User: The target is a bacterial ACT domain-containing protein.

Target sequence: MPKTTQLTLTLESKPGVLAKISQALAGAGVNITAICAAETAGRGKIRMVVSDPARAKEALTAAKLRCGEEPALMVTLEDRPGALARVAEKLAAAKINIKCAYATTGGMGGSTTVVLSVSNVDKAASVLGV

Starting nanobody, numbered sequentially along the chain: QVQLQESGGGLVQAGGSLRLSCAASGRTISDYDVGWYRQAPGKERELVATIDDKGIPNYADSVRGRFTIARDNAKNTVYLQMNSLNPEDTAVYYCNAEREGGGFEPPTMYWGQGTQVTVSS

Predicted starting complex, target first:
């Protein structure tokens, strides 16, 4: 339930790549719920959660981009000081590494949505009671 | 510690094929993302192909359809099959293995020393 499919791409990091990805998804009617892009050595690593992973993969393939899937946690936190710290403390106590954390606004209801890419998604979900 | 050794370079005529190998030693790189880069004289090093830890490849436009990257985790080796070579593919080819750090540590990254590919017309 809080486990979600995260799409991952490892590809050349140069101007226009994110635009190409965004345009392909928009053309297929796929929303990007959350995205994180990082770079090392000219190689880009993109993680994202999208509204329709299967359609997203088709659109990316048509744009000659290959993506993988991996599980991640999508958690909704109170938008208050300390909310993320409590989650991070529980994961640290269970010796679960956070590889990447990225947030999007949770709207106007005083919450935020965080995607957690972690070393052990099943254990993380259990530890967090989700 | 990981050490990367490229091999398989050499001189080939245009239209020919070569297969590069990037053999890792020291420990397994099955959880690493691997990239093949090339650098021609007077040019910046560029990424030509990647393969992530799940075996998903991506390619630069200039080599798509001609080059194929593959990994063999049992042999701790990543390959670059290069077909339909042309003189513009002439470069030193490097492999790079990278793994993201956990807990906000820097990523771990290794480079090979490179292998020369020369394509004559």
């Amino acid at each position: 339930m809080p486990k979600t499919t995260q799409l991952t791409l490892t590809l050349e990091s140069k101007p226009g790549v994110l635009a190409k990805i965004s345009q392909a998804l928009a053309g297929a009617g796929v929303n990007i719920t959350a995205i994180c892009a990082a770079e090392t050595a000219g190689r880009g690593k993109i993680r994202m959660v999208v509204s329709d992973p299967a359609r997203a993969k088709e659109a990316l393939t048509a744009a000659k981009l290959r993506c993988g899937e991996e599980p991640a946690l999508m958690v909704t936190l109170e938008d208050r000081p300390g909310a993320l710290a409590r989650v991070a403390e529980k994961l640290a106590a269970a010796k679960i590494n956070i590889k990447c954390a990225y947030a999007t606004t949770g709207g106007m209801g005083g919450s935020t949505t965080v995607v957690l890419s972690v070393s052990n998604v099943d254990k993380a979900a259990s530890v967090l009671g989700v | 510690q990981v050490q990367l050794q490229e091999s398989g370079g050499g001189l080939v005529q245009a239209g020919g094929s070569l297969r590069l190998s990037c053999a890792a030693s020291g420990r397994t790189i099955s959880d690493y993302d691997v990239g093949w880069y090339r650098q021609a004289p007077g040019k910046e090093r560029e990424l030509v192909a990647t393969i992530d830890d799940k075996g998903i490849p991506n390619y630069a436009d200039s080599v798509r359809g001609r080059f194929t990257i593959a990994r063999d985790n049992a042999k701790n080796t990543v390959y670059l099959q290069m077909n339909s070579l042309n003189p513009e593919d002439t470069a030193v080819y490097y492999c790079n293995a990278e793994r993201e750090g956990g807990g906000f540590e820097p990523p771990t990254m290794y480079w090979g020393q490179g292998t020369q590919v020369t394509v004559s017309s």

Expert: All structures here are computed models of the nanobody with its target, and all binding outcomes are predictions drawn from them, not measurements.

User: What does D52->N do in the binder's CDR2?

Expert: D52 only grazes target T8 and T10. The mutant is disfavored by the calculation, so the starting design remains the current lead. N52 keeps a faint contact with target T10, while binder K54 loses its salt bridge to target E70. Removing the charge may unsettle the neighboring part of the loop.

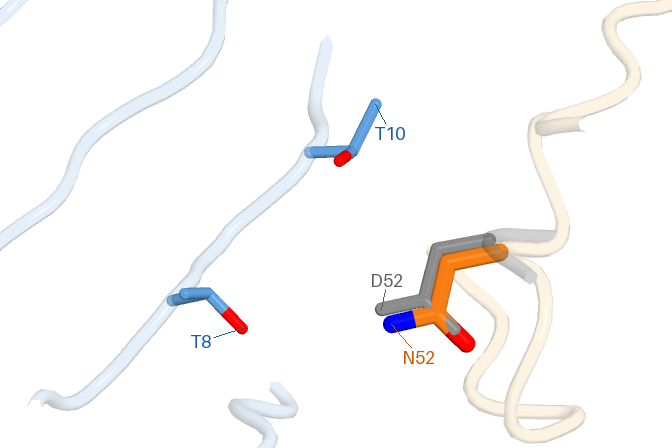
D52->N beside target T8 and T10, with the old side chain in gray, the new one in orange and target residues in blue. In every panel, a dashed line is a polar contact in that particular model; some don't hold up in repeat predictions, and the text doesn't count them.

User: What about T50->I, also in CDR2?

Expert: T50 rests against target T10 and R43 and hydrogen-bonds to the T10 backbone. This replacement is predicted to be helpful, and the mutant becomes the current lead. Isoleucine gives up the hydrogen bond but stays against both residues. Binder D33 gains a salt bridge to target R43, while binder E98 loses its packing with target T40. A branched hydrocarbon probably suits the threonine methyl group and arginine stem that the target presents here.

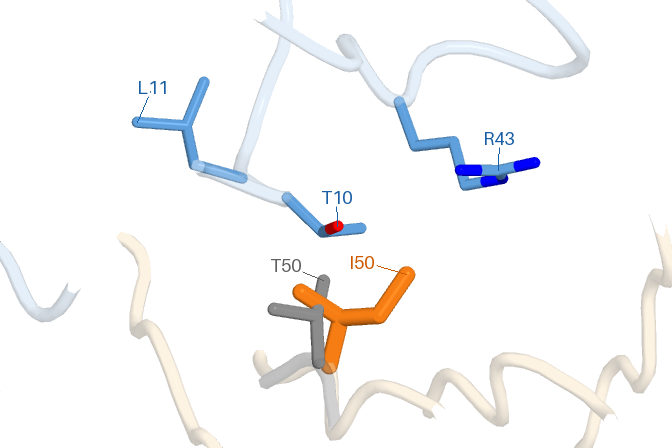
T50->I with target T10, L11 and R43.

User: How does G101->S in CDR3 fare?

Expert: G101 makes only glancing contact with target N97. The change is predicted to be harmless but brings no gain, and it is not kept. Serine finds no lasting partner on the target, which may be why it matters so little.

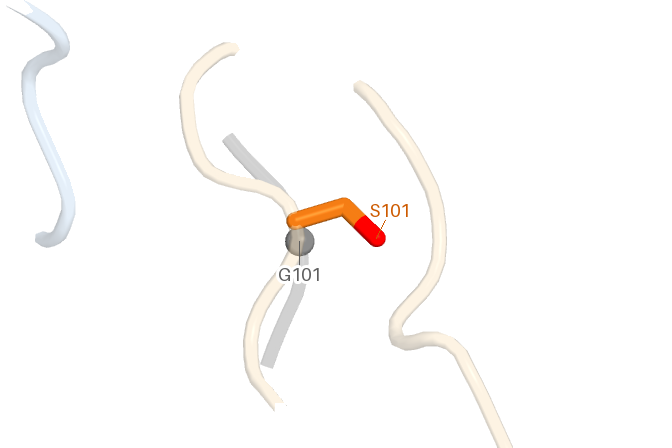
G101->S, with no target residue near enough to be drawn.

User: And G102->E next door?

Expert: G102 brushes target N97 and I98. By the score, the mutant is about level with the current lead, which stays. The glutamate lies against target N97, and binder E98 regains its packing with target T40, but these additions apparently count for little.

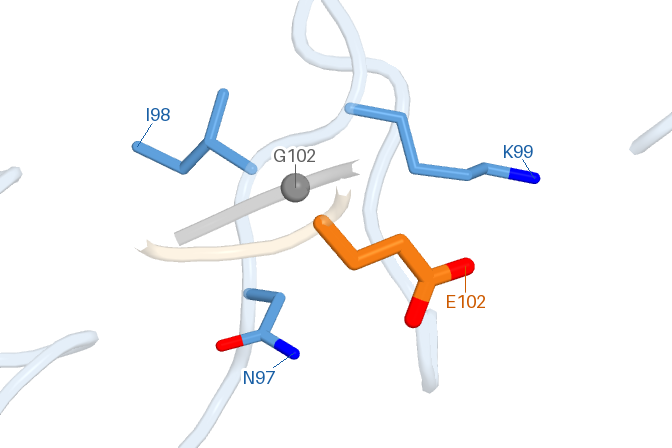
G102->E with target N97, I98 and K99.

User: What happens with I50->Q?

Expert: I50 sits against target T10 and R43. By the model, this mutant is far less likely to bind, so isoleucine stays. Glutamine touches the same residues and restores the hydrogen bond to the target T10 backbone, while binder D33 loses its salt bridge to target R43. Threonine and glutamine both make that hydrogen bond and both trail isoleucine, suggesting that it does not repay the cost of taking a polar group out of water.

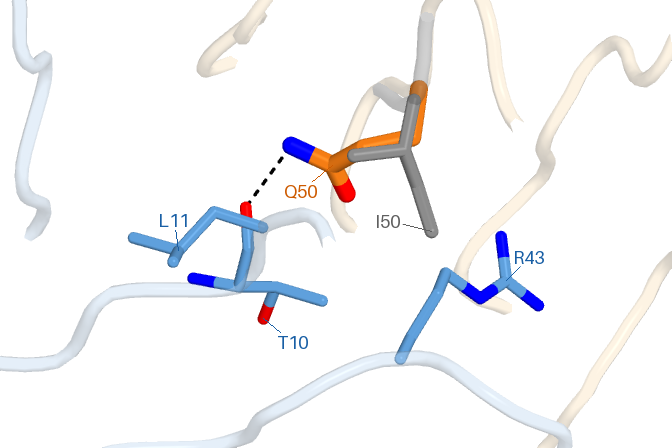
I50->Q with target T10, L11 and R43.

User: How about I56->P + F104->T?

Expert: I56 in CDR2 lies along target R66 and C67, and F104 in CDR3 leans on target K95. The pair is strongly disfavored by the calculation and is dropped. P56 keeps the same neighbors, but T104 has no stable contact. Binder D52 gains a hydrogen bond to target T10, and binder K54 loses its salt bridge to target E70. Proline may distort CDR2, or the missing aromatic ring may be costly; the two effects cannot be separated.

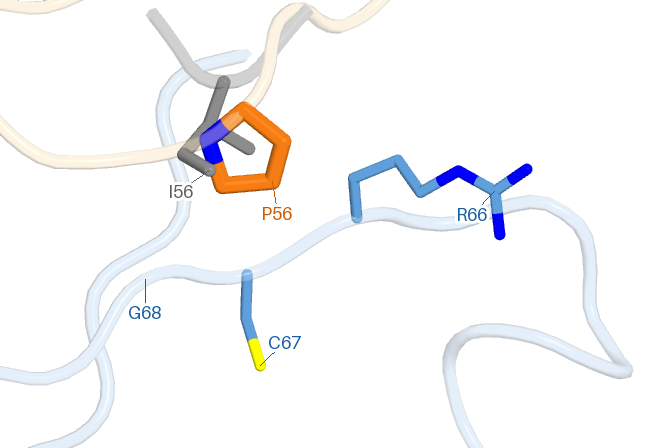
I56->P with target R66, C67 and G68.

User: What does D33->W do in CDR1?

Expert: D33 forms salt bridges with target R43 and K45. The replacement is predicted to be very harmful, and the current lead stands. Tryptophan rests against target K45 but cannot pair with either charge, and binder E98 trades its hydrogen bond to target T40 for packing. This basic patch probably prefers a small acid to a bulky neutral ring.

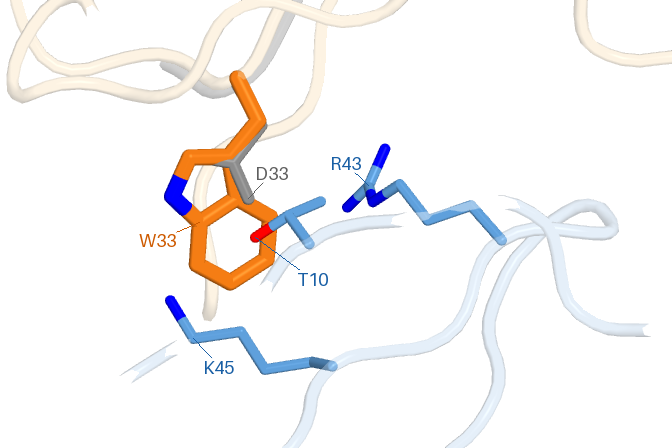
D33->W with target T10, R43 and K45.

User: What about K54->L + E98->V?

Expert: K54 in CDR2 has a salt bridge to target E70. E98 in CDR3 has one to target R43, along with a hydrogen bond to target T40. The mutant is superior by the score, and both replacements enter the current lead. L54 now nestles against target G68 and E70, and V98 against target T40 and R43. Binder D33 exchanges its salt bridge to target R43 for a backbone hydrogen bond. Nonpolar contact may be worth more here than the ion pairs it displaces, though neither replacement can take the credit alone.

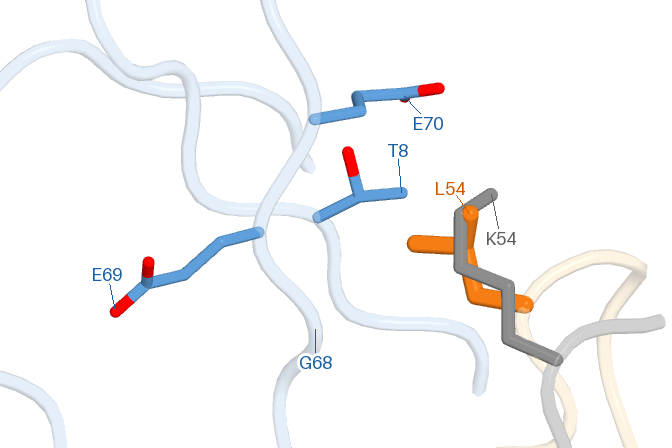
K54->L with target T8, G68, E69 and E70.

User: How does D33->S + I50->Y compare?

Expert: D33 touches target T10, makes the backbone hydrogen bond with target R43 and pairs with target K45. I50 meets target T10 and R43. The mutant is far inferior by the score and is set aside. S33 hydrogen-bonds to target R43, and Y50 to the backbone of target T10, L11 and E12. Binder D53 takes over the salt bridge to target K45. However, binder L47 loses target E12, and binder N58 loses its packing with target L11 and its bond to the target R66 backbone. The large ring may crowd out its neighbors, although removing the acid could also contribute.

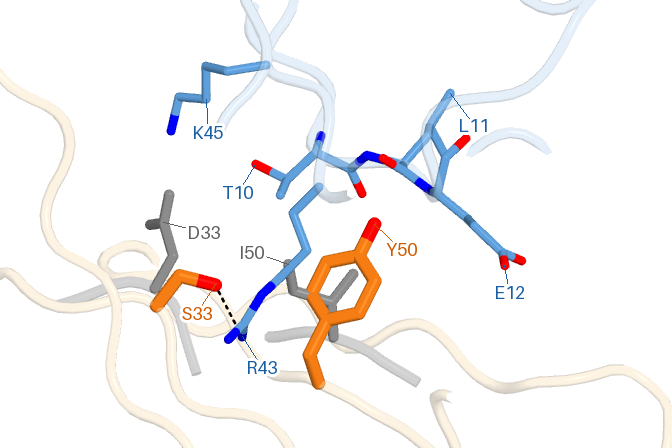
D33->S + I50->Y with target T10, L11, E12, R43 and K45.

User: And L54->Y?

Expert: L54 lies against target G68 and E70. The model makes this mutant less likely to bind, so leucine is retained. Tyrosine touches and hydrogen-bonds to target E70 but loses G68, and binder R64 comes near the like-charged target K20. Leucine's more compact shape may simply fit this surface better.

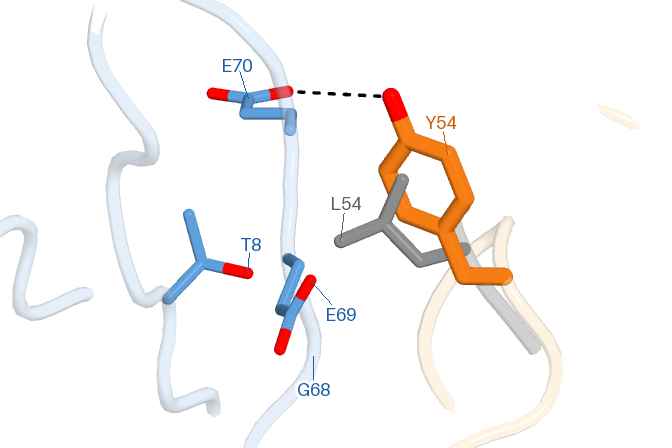
L54->Y with target T8, G68, E69 and E70.

User: What does T108->L do in CDR3?

Expert: T108 has no persistent contact with the target. The calculation is indifferent to the change, and the current lead stays. Leucine makes no lasting contact either, so this position seems to lie outside the interface.

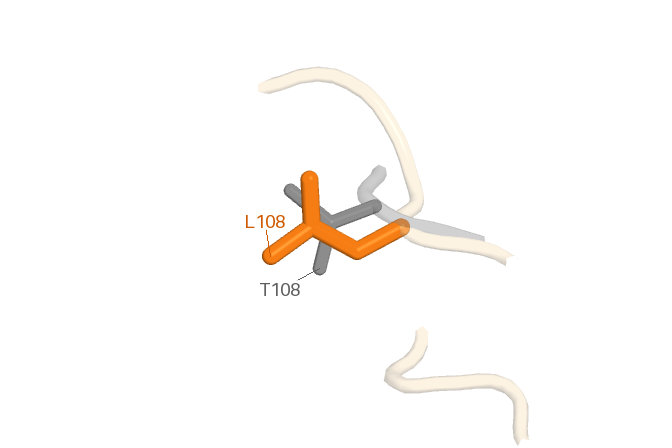
T108->L, with no target residue near enough to be drawn.

User: What happens with D53->Y in CDR2?

Expert: D53 has no regular partner on the target in the current lead. The replacement is favored by the calculation and is carried forward. Tyrosine lies against target E70 and hydrogen-bonds to target R47, E70 and K99. Binder F104 gains contact with target N97, while the backbone hydrogen bond between binder G103 and target I98 disappears. The ring probably spans a gap that aspartate cannot, delivering a hydroxyl that can both donate and accept hydrogen bonds among mixed charges.

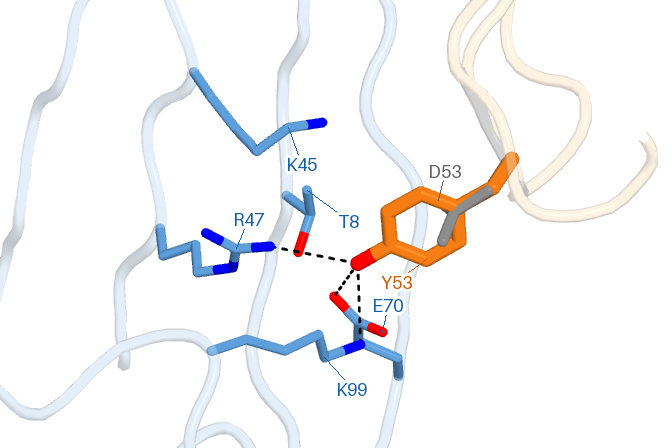
D53->Y with target T8, K45, R47, E70 and K99.

User: How about L54->W + G101->N?

Expert: L54 now contacts target T8, G68 and E70, while G101 skims target I98 and K99. Together the replacements are predicted to be very harmful, and neither is kept. W54 touches and hydrogen-bonds to target E70 but loses T8 and G68, and N101 only grazes target N97. Binder Y53 loses its bond to target R47 and its packing with target E70, though binder G103 and R64 regain bonds to the target backbone. Tryptophan may be displacing Y53, but a cost from replacing the glycine cannot be excluded.

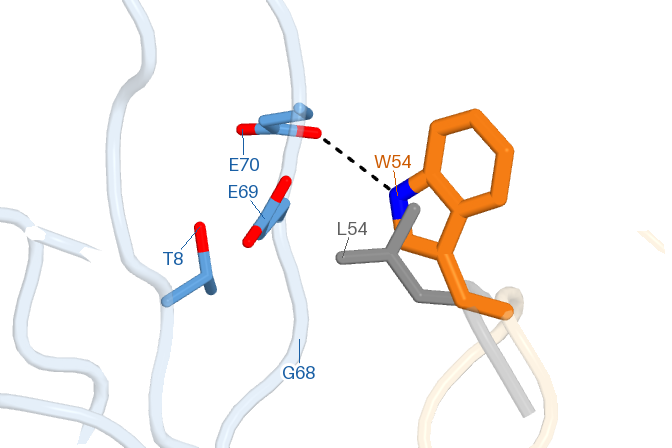
L54->W with target T8, G68, E69 and E70.

User: What about Y53->S + G101->T?

Expert: Y53 bonds to target R47, E70 and K99, and G101 lightly touches target I98 and K99. This mutant is inferior by the score, leaving the current lead in place. Neither new side chain holds a contact with the target, and binder F104 slips away from target N97. Serine is probably too short to stand in for tyrosine, though the threonine may share the blame.

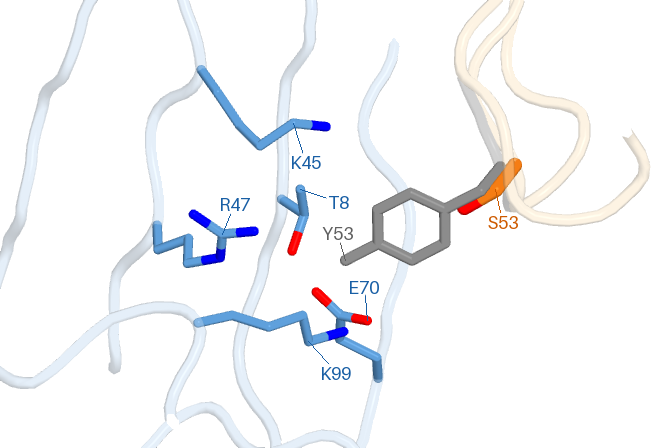
Y53->S with target T8, K45, R47, E70 and K99.

User: And Y53->L?

Expert: Y53 has those same hydrogen bonds and rests on target E70. The mutant is less likely to bind, by the model, so tyrosine stays. Leucine establishes no lasting contact. Since aspartate also falls short, the position seems to need reach and a polar tip together.

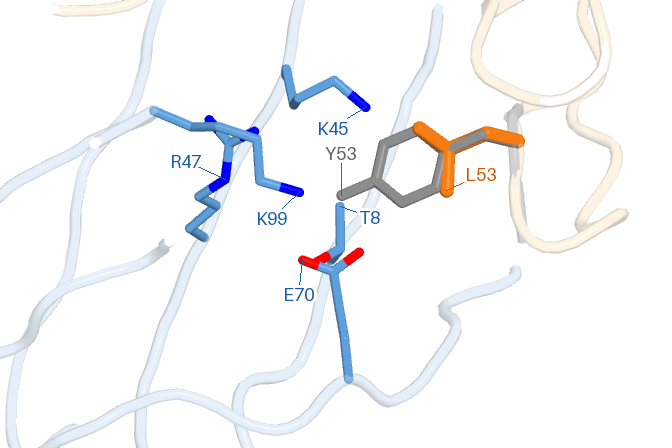
Y53->L with target T8, K45, R47, E70 and K99.

User: Which design comes out best overall?

Expert: It carries T50->I + D53->Y + K54->L + E98->V. The calculation strongly favors it over the starting nanobody, and its interface is predicted with confidence.

Final sequence: QVQLQESGGGLVQAGGSLRLSCAASGRTISDYDVGWYRQAPGKERELVAIIDYLGIPNYADSVRGRFTIARDNAKNTVYLQMNSLNPEDTAVYYCNAVREGGGFEPPTMYWGQGTQVTVSS

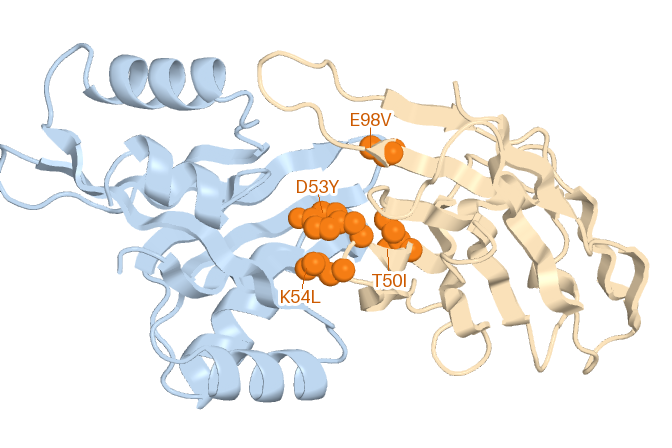
The whole final complex, with the target in pale blue, the binder in pale orange and the side chains that differ from the start as orange spheres.

User: What does this target want from a binder?

Expert: The predictions favor an interface built largely on CDR2. They prefer isoleucine at binder position 50, against target T10 and R43, and leucine at 54, against target T8, G68 and E70. At binder position 53 they prefer tyrosine, which reaches target R47, E70 and K99. Binder I56 covers target R66 through G68, and binder N58 bonds to the backbone of target T10 and R66.

Outside CDR2, the favored design meets basic residues with acids: binder D33 pairs with target K45, and binder E100 with target R47. Target R43 hydrogen-bonds with binder Y37 and N96 and touches binder V98, while binder F104 lies along target K95 through N97. Of these binder positions, only 33 is varied alone, so the needs of the others are less certain.

The predictions argue against polar side chains at binder position 50, large aromatics at 54, tryptophan at 33 and shorter side chains at 53, as well as I56->P combined with F104->T. Single replacements at 101, 102 and 108 make little difference. Overall, they favor a side chain that fits and preserves its neighbors' contacts over one that merely adds hydrogen bonds.